# Editing a nanobody against EACC1

The target was effector-associated constant component EACC1 from Pseudonocardiaceae, possibly a single domain of it: MDIAVSVNDPALQESLLDWLRGDPELRPAVRKRYAAPKPGELGTIADAIMISVGSGGALTVLASAVKAWVQRPRGKHVVVRVSRGDRVAEIDAERVGSEDIEAILDRVFREDESA

The starting binder was a 120-residue nanobody: QVQLQESGGGLVQAGGSLRLSCAASGSLDDINLMGWYRQAPGKQRELLASISRGGFTIYADSVKDRFTISRDNAKNTVYLQINSLKPEDTAVYYCNSYIFRGIGDGPEYWGQGTQVTVSS

A model of the two together, with the target as the first chain:
């Protein structure tokens, strides 16, 4: 499955990218995504981090890494947007309860199933 | 065990609004998320919105501009405000609760559903 992650500040998004790439299980799955170019835009900063994972173990590592990164103090207002298909969550680091982050991510990661 | 009771469904004209309610009872301390799904005839059940105890929300992009989830923790009740209703919103709407035990590994509890019918 493909999961998109973005941050409301481009420098913080690069920090998150580096953080995820620091994990050996995640590193081969992490890449940058670029939006379709607008007129006059070439070679822009990535609009999202893409993570391609196929196992529950990798999803657990991803959720823990995102949670740990979100919980670091920064002195800035940080919002992390996580999406998979139609499901979107926006995690506001100033309002986060630590016990909620992984449950929120699990809900985003879970596929809609007919039964 | 968690029991869920939906209310507030019914027949409404296109462009109208409804507020759905879901009251939870039973073993409530472990619930991480409550939310709303819907299922139209012949379609898969789809997530509309979820809300955590702390108030974090998840929305389907397709309804985010029209639907709002909220929670009253004192009443253990979750609400879904559904605005600007269209005939394609006609479905059974289900309340859901979720207990997190690990990625991909938590039990879910469901209400009986409440019918929303939108006339054109």
């Amino acid at each position: 499955m493909d999961i998109a992650v973005s941050v409301n500040d481009p420098a913080l998004q690069e920090s998150l990218l580096d953080w995820l790439r620091g994990d050996p299980e995640l590193r081969p799955a992490v890449r940058k995504r670029y939006a379709a170019p607008k007129p006059g835009e070439l070679g822009t900063i990535a609009d999202a981090i893409m993570i391609s994972v196929g196992s529950g173990g990798a999803l657990t590592v991803l959720a823990s890494a995102v949670k740990a990164w979100v919980q670091r103090p920064r002195g800035k207002h940080v919002v992390v947007r996580v999406s998979r298909g139609d499901r979107v969550a926006e995690i506001d680091a100033e309002r986060v309860g630590s016990e909620d982050i992984e449950a929120i991510l699990d809900r985003v990661f879970r596929e809609d199933e007919s039964a | 065990q968690v029991q869920l009771q939906e209310s507030g469904g019914g027949l409404v004209q296109a462009g109208g609004s409804l507020r759905l309610s879901c009251a939870a009872s039973g073993s409530l301390d472990d619930i991480n998320l409550m939310g709303w799904y819907r299922q139209a005839p012949g379609k898969q059940r789809e997530l509309l919105a979820s809300i955590s105890r702390g108030g974090f929300t998840i929305y389907a992009d397709s309804v985010k501009d029209r639907f709002t989830i909220s929670r009253d923790n004192a009443k253990n009740t979750v609400y879904l405000q559904i605005n600007s209703l269209k005939p394609e919103d006609t479905a059974v709407y289900y309340c859901n609760s979720y207990i997190f035990r690990g990625i991909g590994d938590g039990p879910e509890y469901w209400g009986q559903g409440t019918q929303v019918t939108v006339s054109s």

Residues are numbered sequentially along each chain, without an antibody numbering scheme. The site centred on a target helix bearing D100, A103, I104, D106 and R107. The binder's CDR2 lay between this helix and the target strand around V88, while CDR3 reached across to target L59, T60 and A63 on a second helix.

All structures and binding effects described here were computed, not measured. Each variant was compared with the baseline, the best design up to that point.

## 1. G104→S and G106→S

In CDR3, G104 formed a backbone hydrogen bond with target D106, and G106 grazed target R110. The paired edits were expected to make binding much weaker. No reliable pose emerged. Glycine permits unusual backbone angles that this loop may have needed, but the pair did not reveal which edit mattered.

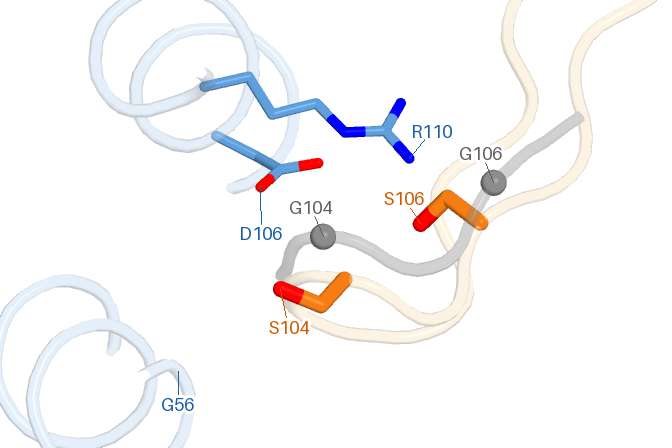
G104→S and G106→S near target G56, D106 and R110, with old side chains in gray, new ones in orange and target residues in blue. Each close-up shows one of several predicted models, with close polar atoms joined by dashes; some don't hold up in repeat predictions, and the text doesn't count them.

## 2. G106→S

The edit at G106, which only brushed target R110, was now made alone. It was predicted to be strongly affinity-reducing, again without a dependable pose. This edit was thus enough to account for the previous result, although such a marginal contact did not explain why.

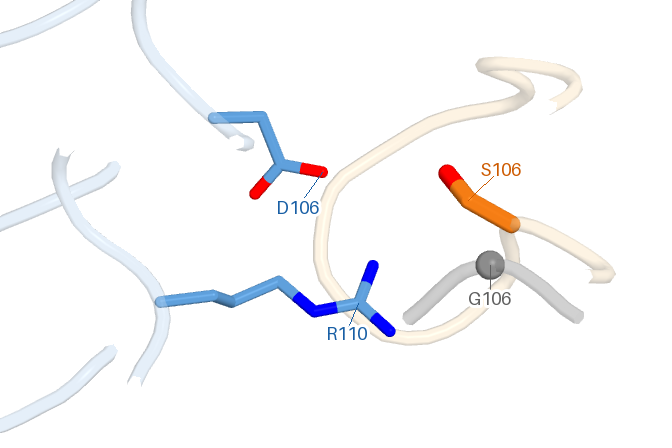
G106→S beside target D106 and R110.

## 3. N96→T and G102→L

Both CDR3 residues made only glancing contacts, N96 with target R107 and G102 with target D106. As a binder, the variant was presumably far inferior to the baseline. The complex could not be modelled with confidence. Branched side chains may have disturbed the loop's shape, though neither edit was isolated.

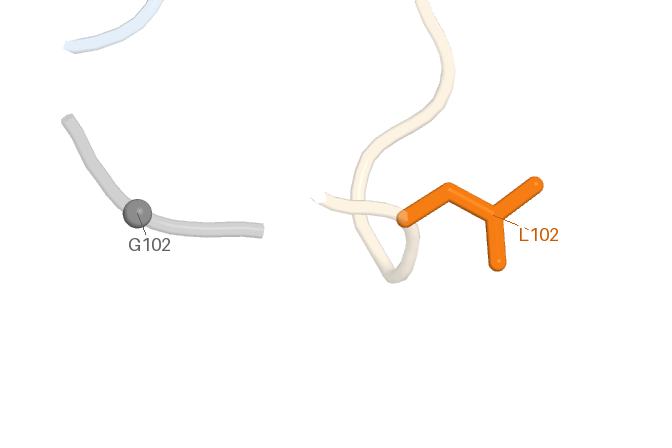
G102→L laid onto the baseline pose, with no target residue close enough to draw.

## 4. Y98→W and G104→D

Y98 in CDR3 hydrogen-bonded to target D106 and R110 and rested against target R107 and R110, while G104 bonded to target D106 through its backbone. The variant performed far worse than the baseline in the prediction and had no reliable pose. Tryptophan lacks tyrosine's hydroxyl, and aspartate would bring negative charge near target D106. Either could have been responsible.

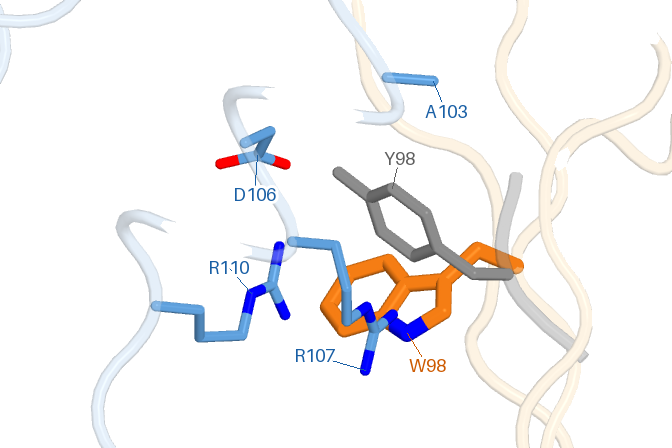
Y98→W laid onto the baseline pose, near target A103, D106, R107 and R110.

## 5. Y98→R

Arginine alone replaced the tyrosine that bridged target D106, R107 and R110. The variant was classed as sharply lowering predicted affinity, and its placement was uncertain. Although arginine could pair with target D106, repulsion from the neighbouring target arginines and loss of the ring plausibly outweighed this.

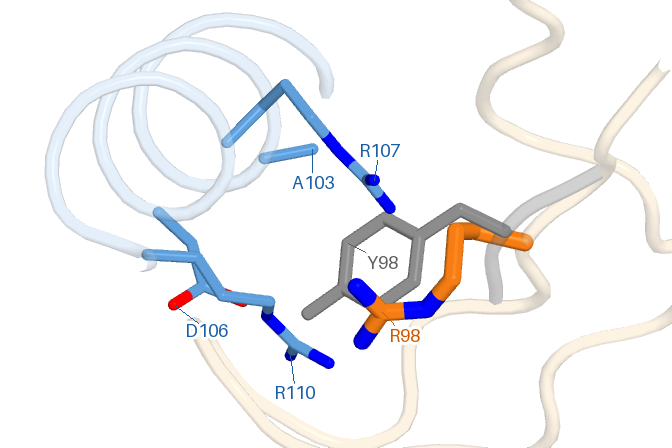
Y98→R laid onto the baseline pose, near target A103, D106, R107 and R110.

## 6. I58→F and I103→E

I58 in CDR2 lay against target I104, R107 and V108, and I103 in CDR3 nestled among target L59, T60, A63, D106 and F109. Together, the edits greatly decreased the binder's computed affinity, leaving no credible pose. Phenylalanine may have crowded the first patch, or glutamate may have buried a charge in the mostly nonpolar second.

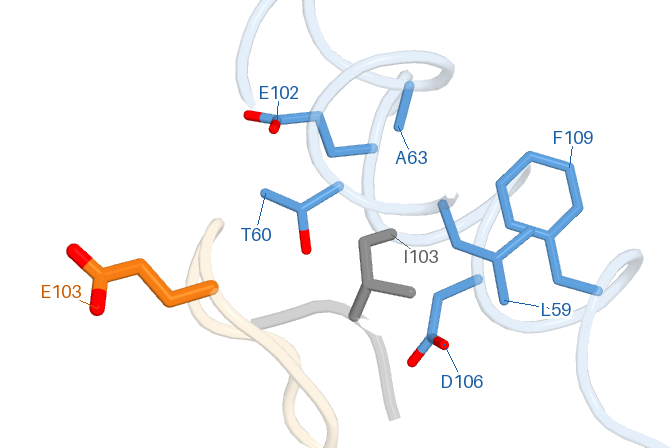
I103→E laid onto the baseline pose, among target L59, T60, A63, E102, D106 and F109.

## 7. S50→D and T57→V

In CDR2, S50 grazed target R107, and T57 skimmed target V88, A89 and E90. There was reason to expect weaker binding from this pair. D50 pressed against target R107 in a salt bridge, whereas V57 made no steady contact. Binder N96 also gained a hydrogen bond to target R107, and binder D61 met target V88. These gains did not explain the decline, but confining an aspartate at the interface may have cost more than its salt bridge repaid.

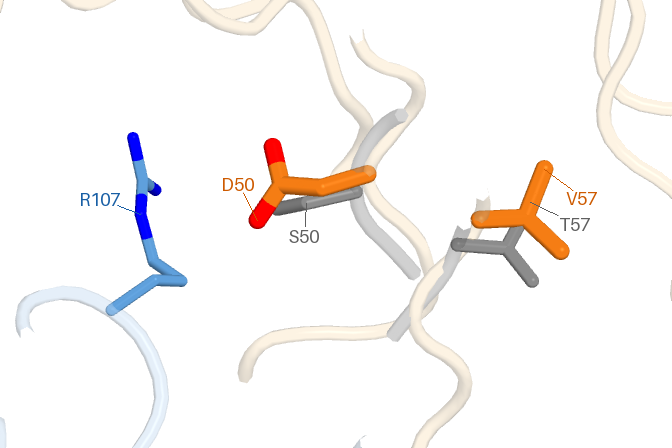
S50→D and T57→V, with target R107.

## 8. N96→R and G104→E

N96 lay at the edge of target R107, and G104 supplied the backbone bond to target D106. The prediction for the pair was strongly affinity-reducing, with no trustworthy pose. Each edit put a charge near a like charge on the target, so either could have caused repulsion.

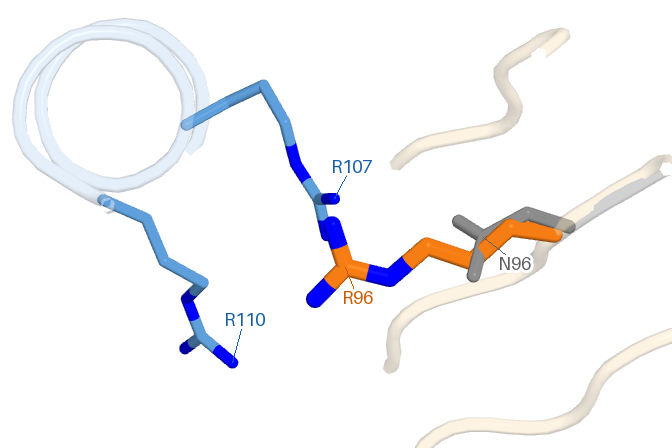
N96→R laid onto the baseline pose, near target R107 and R110.

## 9. S50→G

This edit removed the serine side chain that lightly touched target R107. In modelled binding, it made the binder superior to the baseline. G50 had no steady target contact, but binder G55 gained a backbone hydrogen bond to target R95, and binder F56 exchanged contact with target V96 for target D100 and I101. The extra room or flexibility probably let CDR2 settle differently. S50→G was carried forward into the baseline.

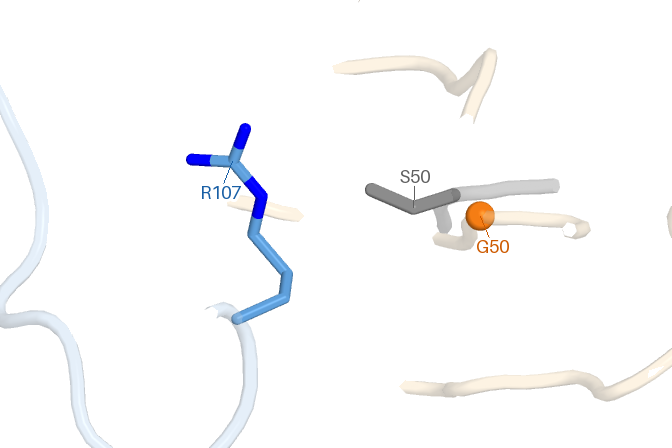
S50→G beside target R107.

## 10. T57→D and D105→I

T57 now paired backbone to backbone with target E90, and D105 in CDR3 made a backbone hydrogen bond to target R110. Against the target, the variant was predicted to perform far worse than the baseline, and no convincing pose was found. Aspartate may have been repelled by target E90, or isoleucine may have removed useful negative charge near target R110.

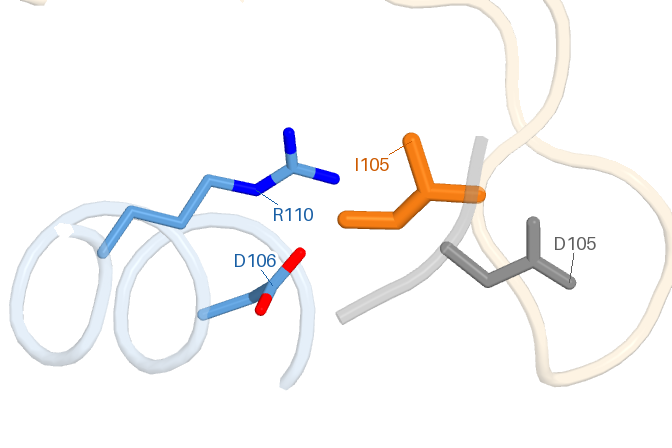
D105→I laid onto the baseline pose, near target D106 and R110.

## 11. G54→L

G54 in CDR2 hydrogen-bonded through its backbone to target D100. The leucine variant was computed to be strongly affinity-lowering and lacked a reliable pose. A bulky nonpolar group may have fitted poorly in this turn against the acidic start of the target helix.

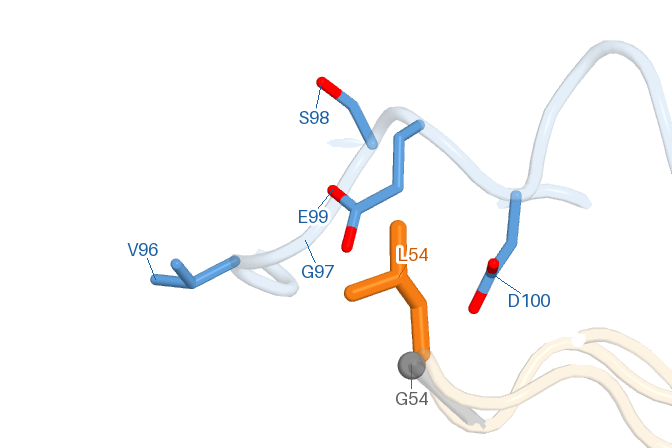
G54→L laid onto the baseline pose, near target V96, G97, S98, E99 and D100.

## 12. F56→N and F100→G

F56 in CDR2 sat among target I91, R95, S98, D100, I101 and I104, while F100 in CDR3 covered target E102, A103 and D106. The edits greatly decreased the binder's predicted affinity, and the pose became uncertain. Losing both rings probably stripped away too much nonpolar contact, though their shares could not be separated.

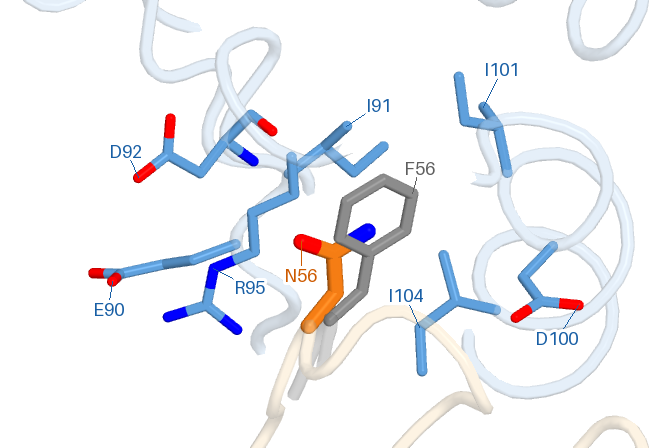
F56→N laid onto the baseline pose, near target E90, I91, D92, R95, D100, I101 and I104.

## 13. I58→R

I58 filled the space between target R87 and A89 on the strand and I104, R107 and V108 on the helix. Arginine was expected to make binding much weaker. No dependable pose remained, plausibly because a long cationic side chain suited neither the nonpolar floor nor the flanking arginines.

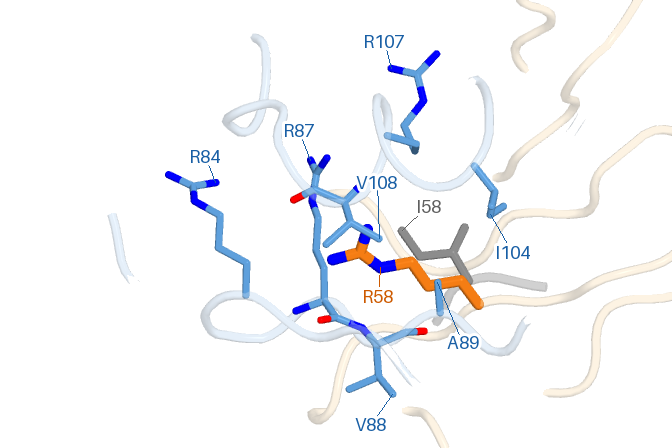
I58→R laid onto the baseline pose, near target R84, R87, V88, A89, I104, R107 and V108.

## 14. G54→S

A small polar residue replaced the glycine whose backbone bonded to target D100. The computed verdict was strongly affinity-reducing, with no reliable pose. The contacts offered no explanation, although the turn may have been sensitive to losing glycine in this baseline.

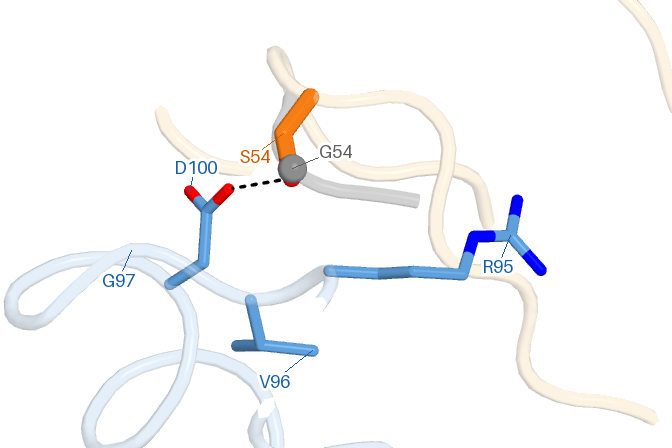
G54→S near target R95, V96, G97 and D100.

## 15. F56→L and G106→A

F56 occupied the patch around target I91, I101 and I104, and G106 brushed target R110. The resulting binder was predicted to be superior to the baseline. L56 lay against target I91, V96, D100 and I104, while A106 grazed target D106. Binder S52 regained a hydrogen bond to target D100, but binder G55 lost its bond to target R95, and binder Y98 lost contact with target R110.

Leucine may have fitted the patch better, or alanine may have steadied CDR3, but neither was tested alone. Given the earlier serine result, the inclusion of alanine showed that position 106 did not always require glycine. Both edits joined S50→G in the baseline.

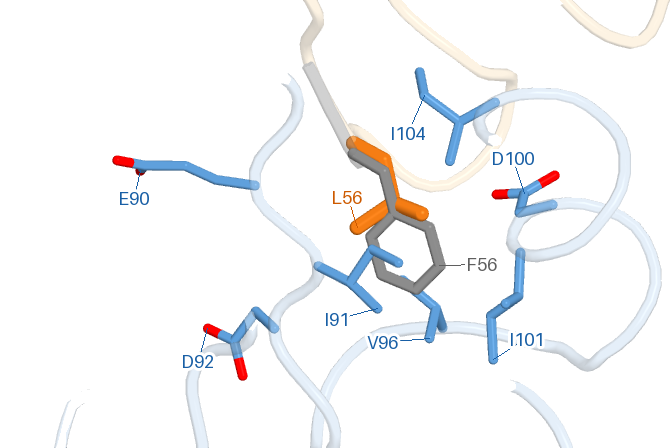
F56→L near target E90, I91, D92, V96, D100, I101 and I104.

## 16. Y59→A

Y59 in CDR2 paired backbone to backbone with target V88. The alanine variant performed on par with the baseline in the prediction. A59 kept the pairing, and framework residue Q44 gained contact and a hydrogen bond with target S114. Position 59 apparently contributed mainly through its backbone. The edit was not retained.

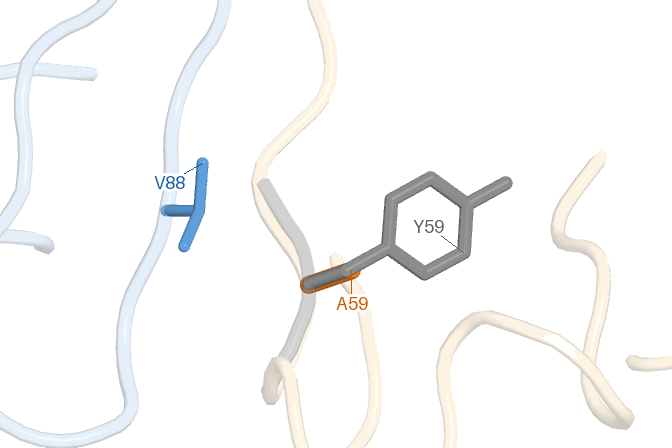
Y59→A beside target V88.

## 17. F100→E

The ring of F100 lay across target E102, A103 and D106. The glutamate variant was predicted to lower affinity sharply and gave no credible pose. It probably both sacrificed packing over the target alanine and placed a negative charge between acidic residues.

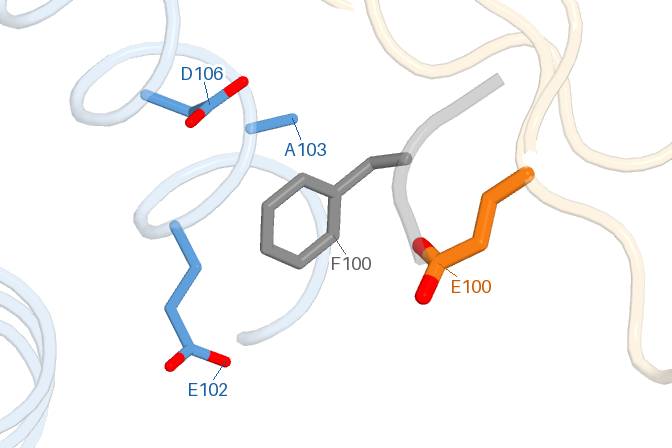
F100→E laid onto the baseline pose, near target E102, A103 and D106.

## 18. G54→S and Y59→F

G54 and Y59 made backbone hydrogen bonds to target D100 and V88, respectively. Together, the edits left the binder's computed affinity about unchanged. Both bonds survived. S54 added hydrogen bonds to target D100 and the backbone of target R95, F59 rested against target V88 and E90, and binder D61 no longer sat close to the like charge of target D86.

Serine's effect at position 54 therefore seemed to depend on context, with F59, L56 or A106 possibly accounting for the difference from variant 14. The baseline was kept.

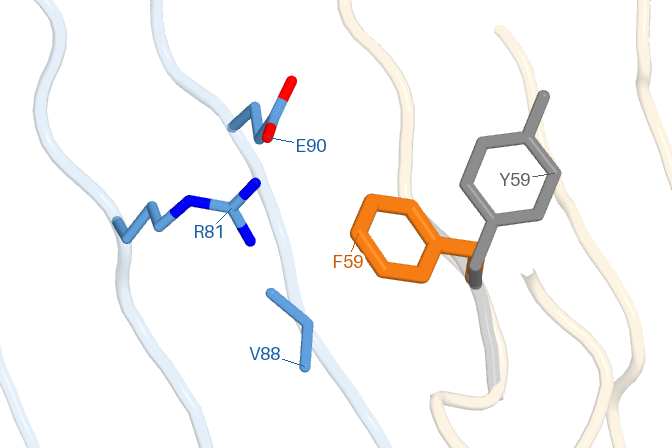
Y59→F near target R81, V88 and E90.

## 19. I103→F

I103 fitted among target L59, T60, A63, D106 and F109. Phenylalanine was expected to make binding weaker. F103 kept these contacts except with target L59, while binder G104 lost its backbone bond to target D106 and framework residue S62 lost a hydrogen bond to target D86. The larger ring probably sat less deeply and shifted the binder. The edit was not retained.

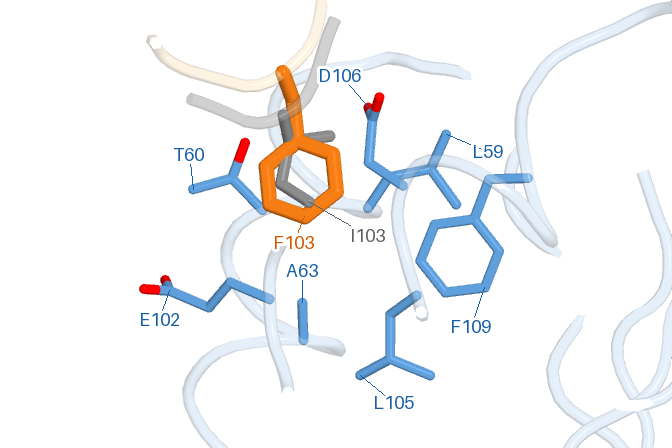
I103→F among target L59, T60, A63, E102, L105, D106 and F109.

## What the predictions favor

The best design was variant 15, carrying S50→G, F56→L and G106→A. It had a confidently modelled interface and was predicted to bind far better than the starting nanobody.

Its sequence was: QVQLQESGGGLVQAGGSLRLSCAASGSLDDINLMGWYRQAPGKQRELLAGISRGGLTIYADSVKDRFTISRDNAKNTVYLQINSLKPEDTAVYYCNSYIFRGIGDAPEYWGQGTQVTVSS

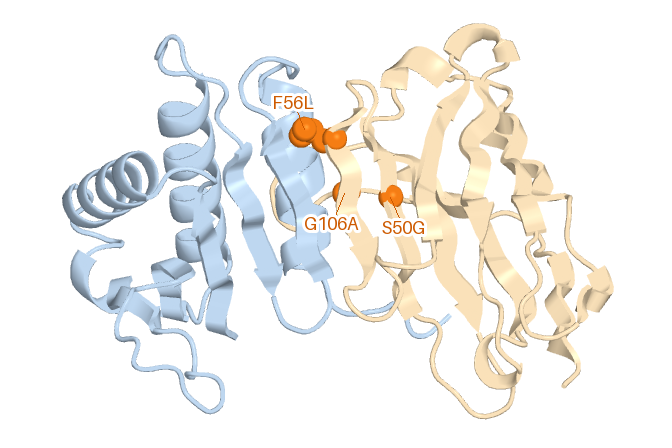
The final complex, with the target in pale blue, the binder in pale orange and side chains that differ from the start as orange spheres.

The predictions favored well-fitted nonpolar side chains at the main packing positions: leucine at 56 against target I91 and I104, isoleucine at 58 between strand and helix, phenylalanine at 100 over target A103, and isoleucine at 103 near target L59 and F109. Tyrosine remained the preferred residue at 98, beside target R107.

Backbone hydrogen bonds held the edges, linking binder 54 to target D100, binder 57 and 59 to the target strand, and binder 104 to target D106. Position 59 accepted a small side chain, glycine was favored at 50, and glycine was the safest choice at 54. Binder Y37 and E108 engaged target R107, and binder D61 paired with target R81, although these residues were never edited.

The predictions argued against charge at binder positions 58 and 100, arginine at 98, extra bulk at 54 or 103, and serine at 106. Added contacts, even a salt bridge, did not by themselves bring stronger predicted binding.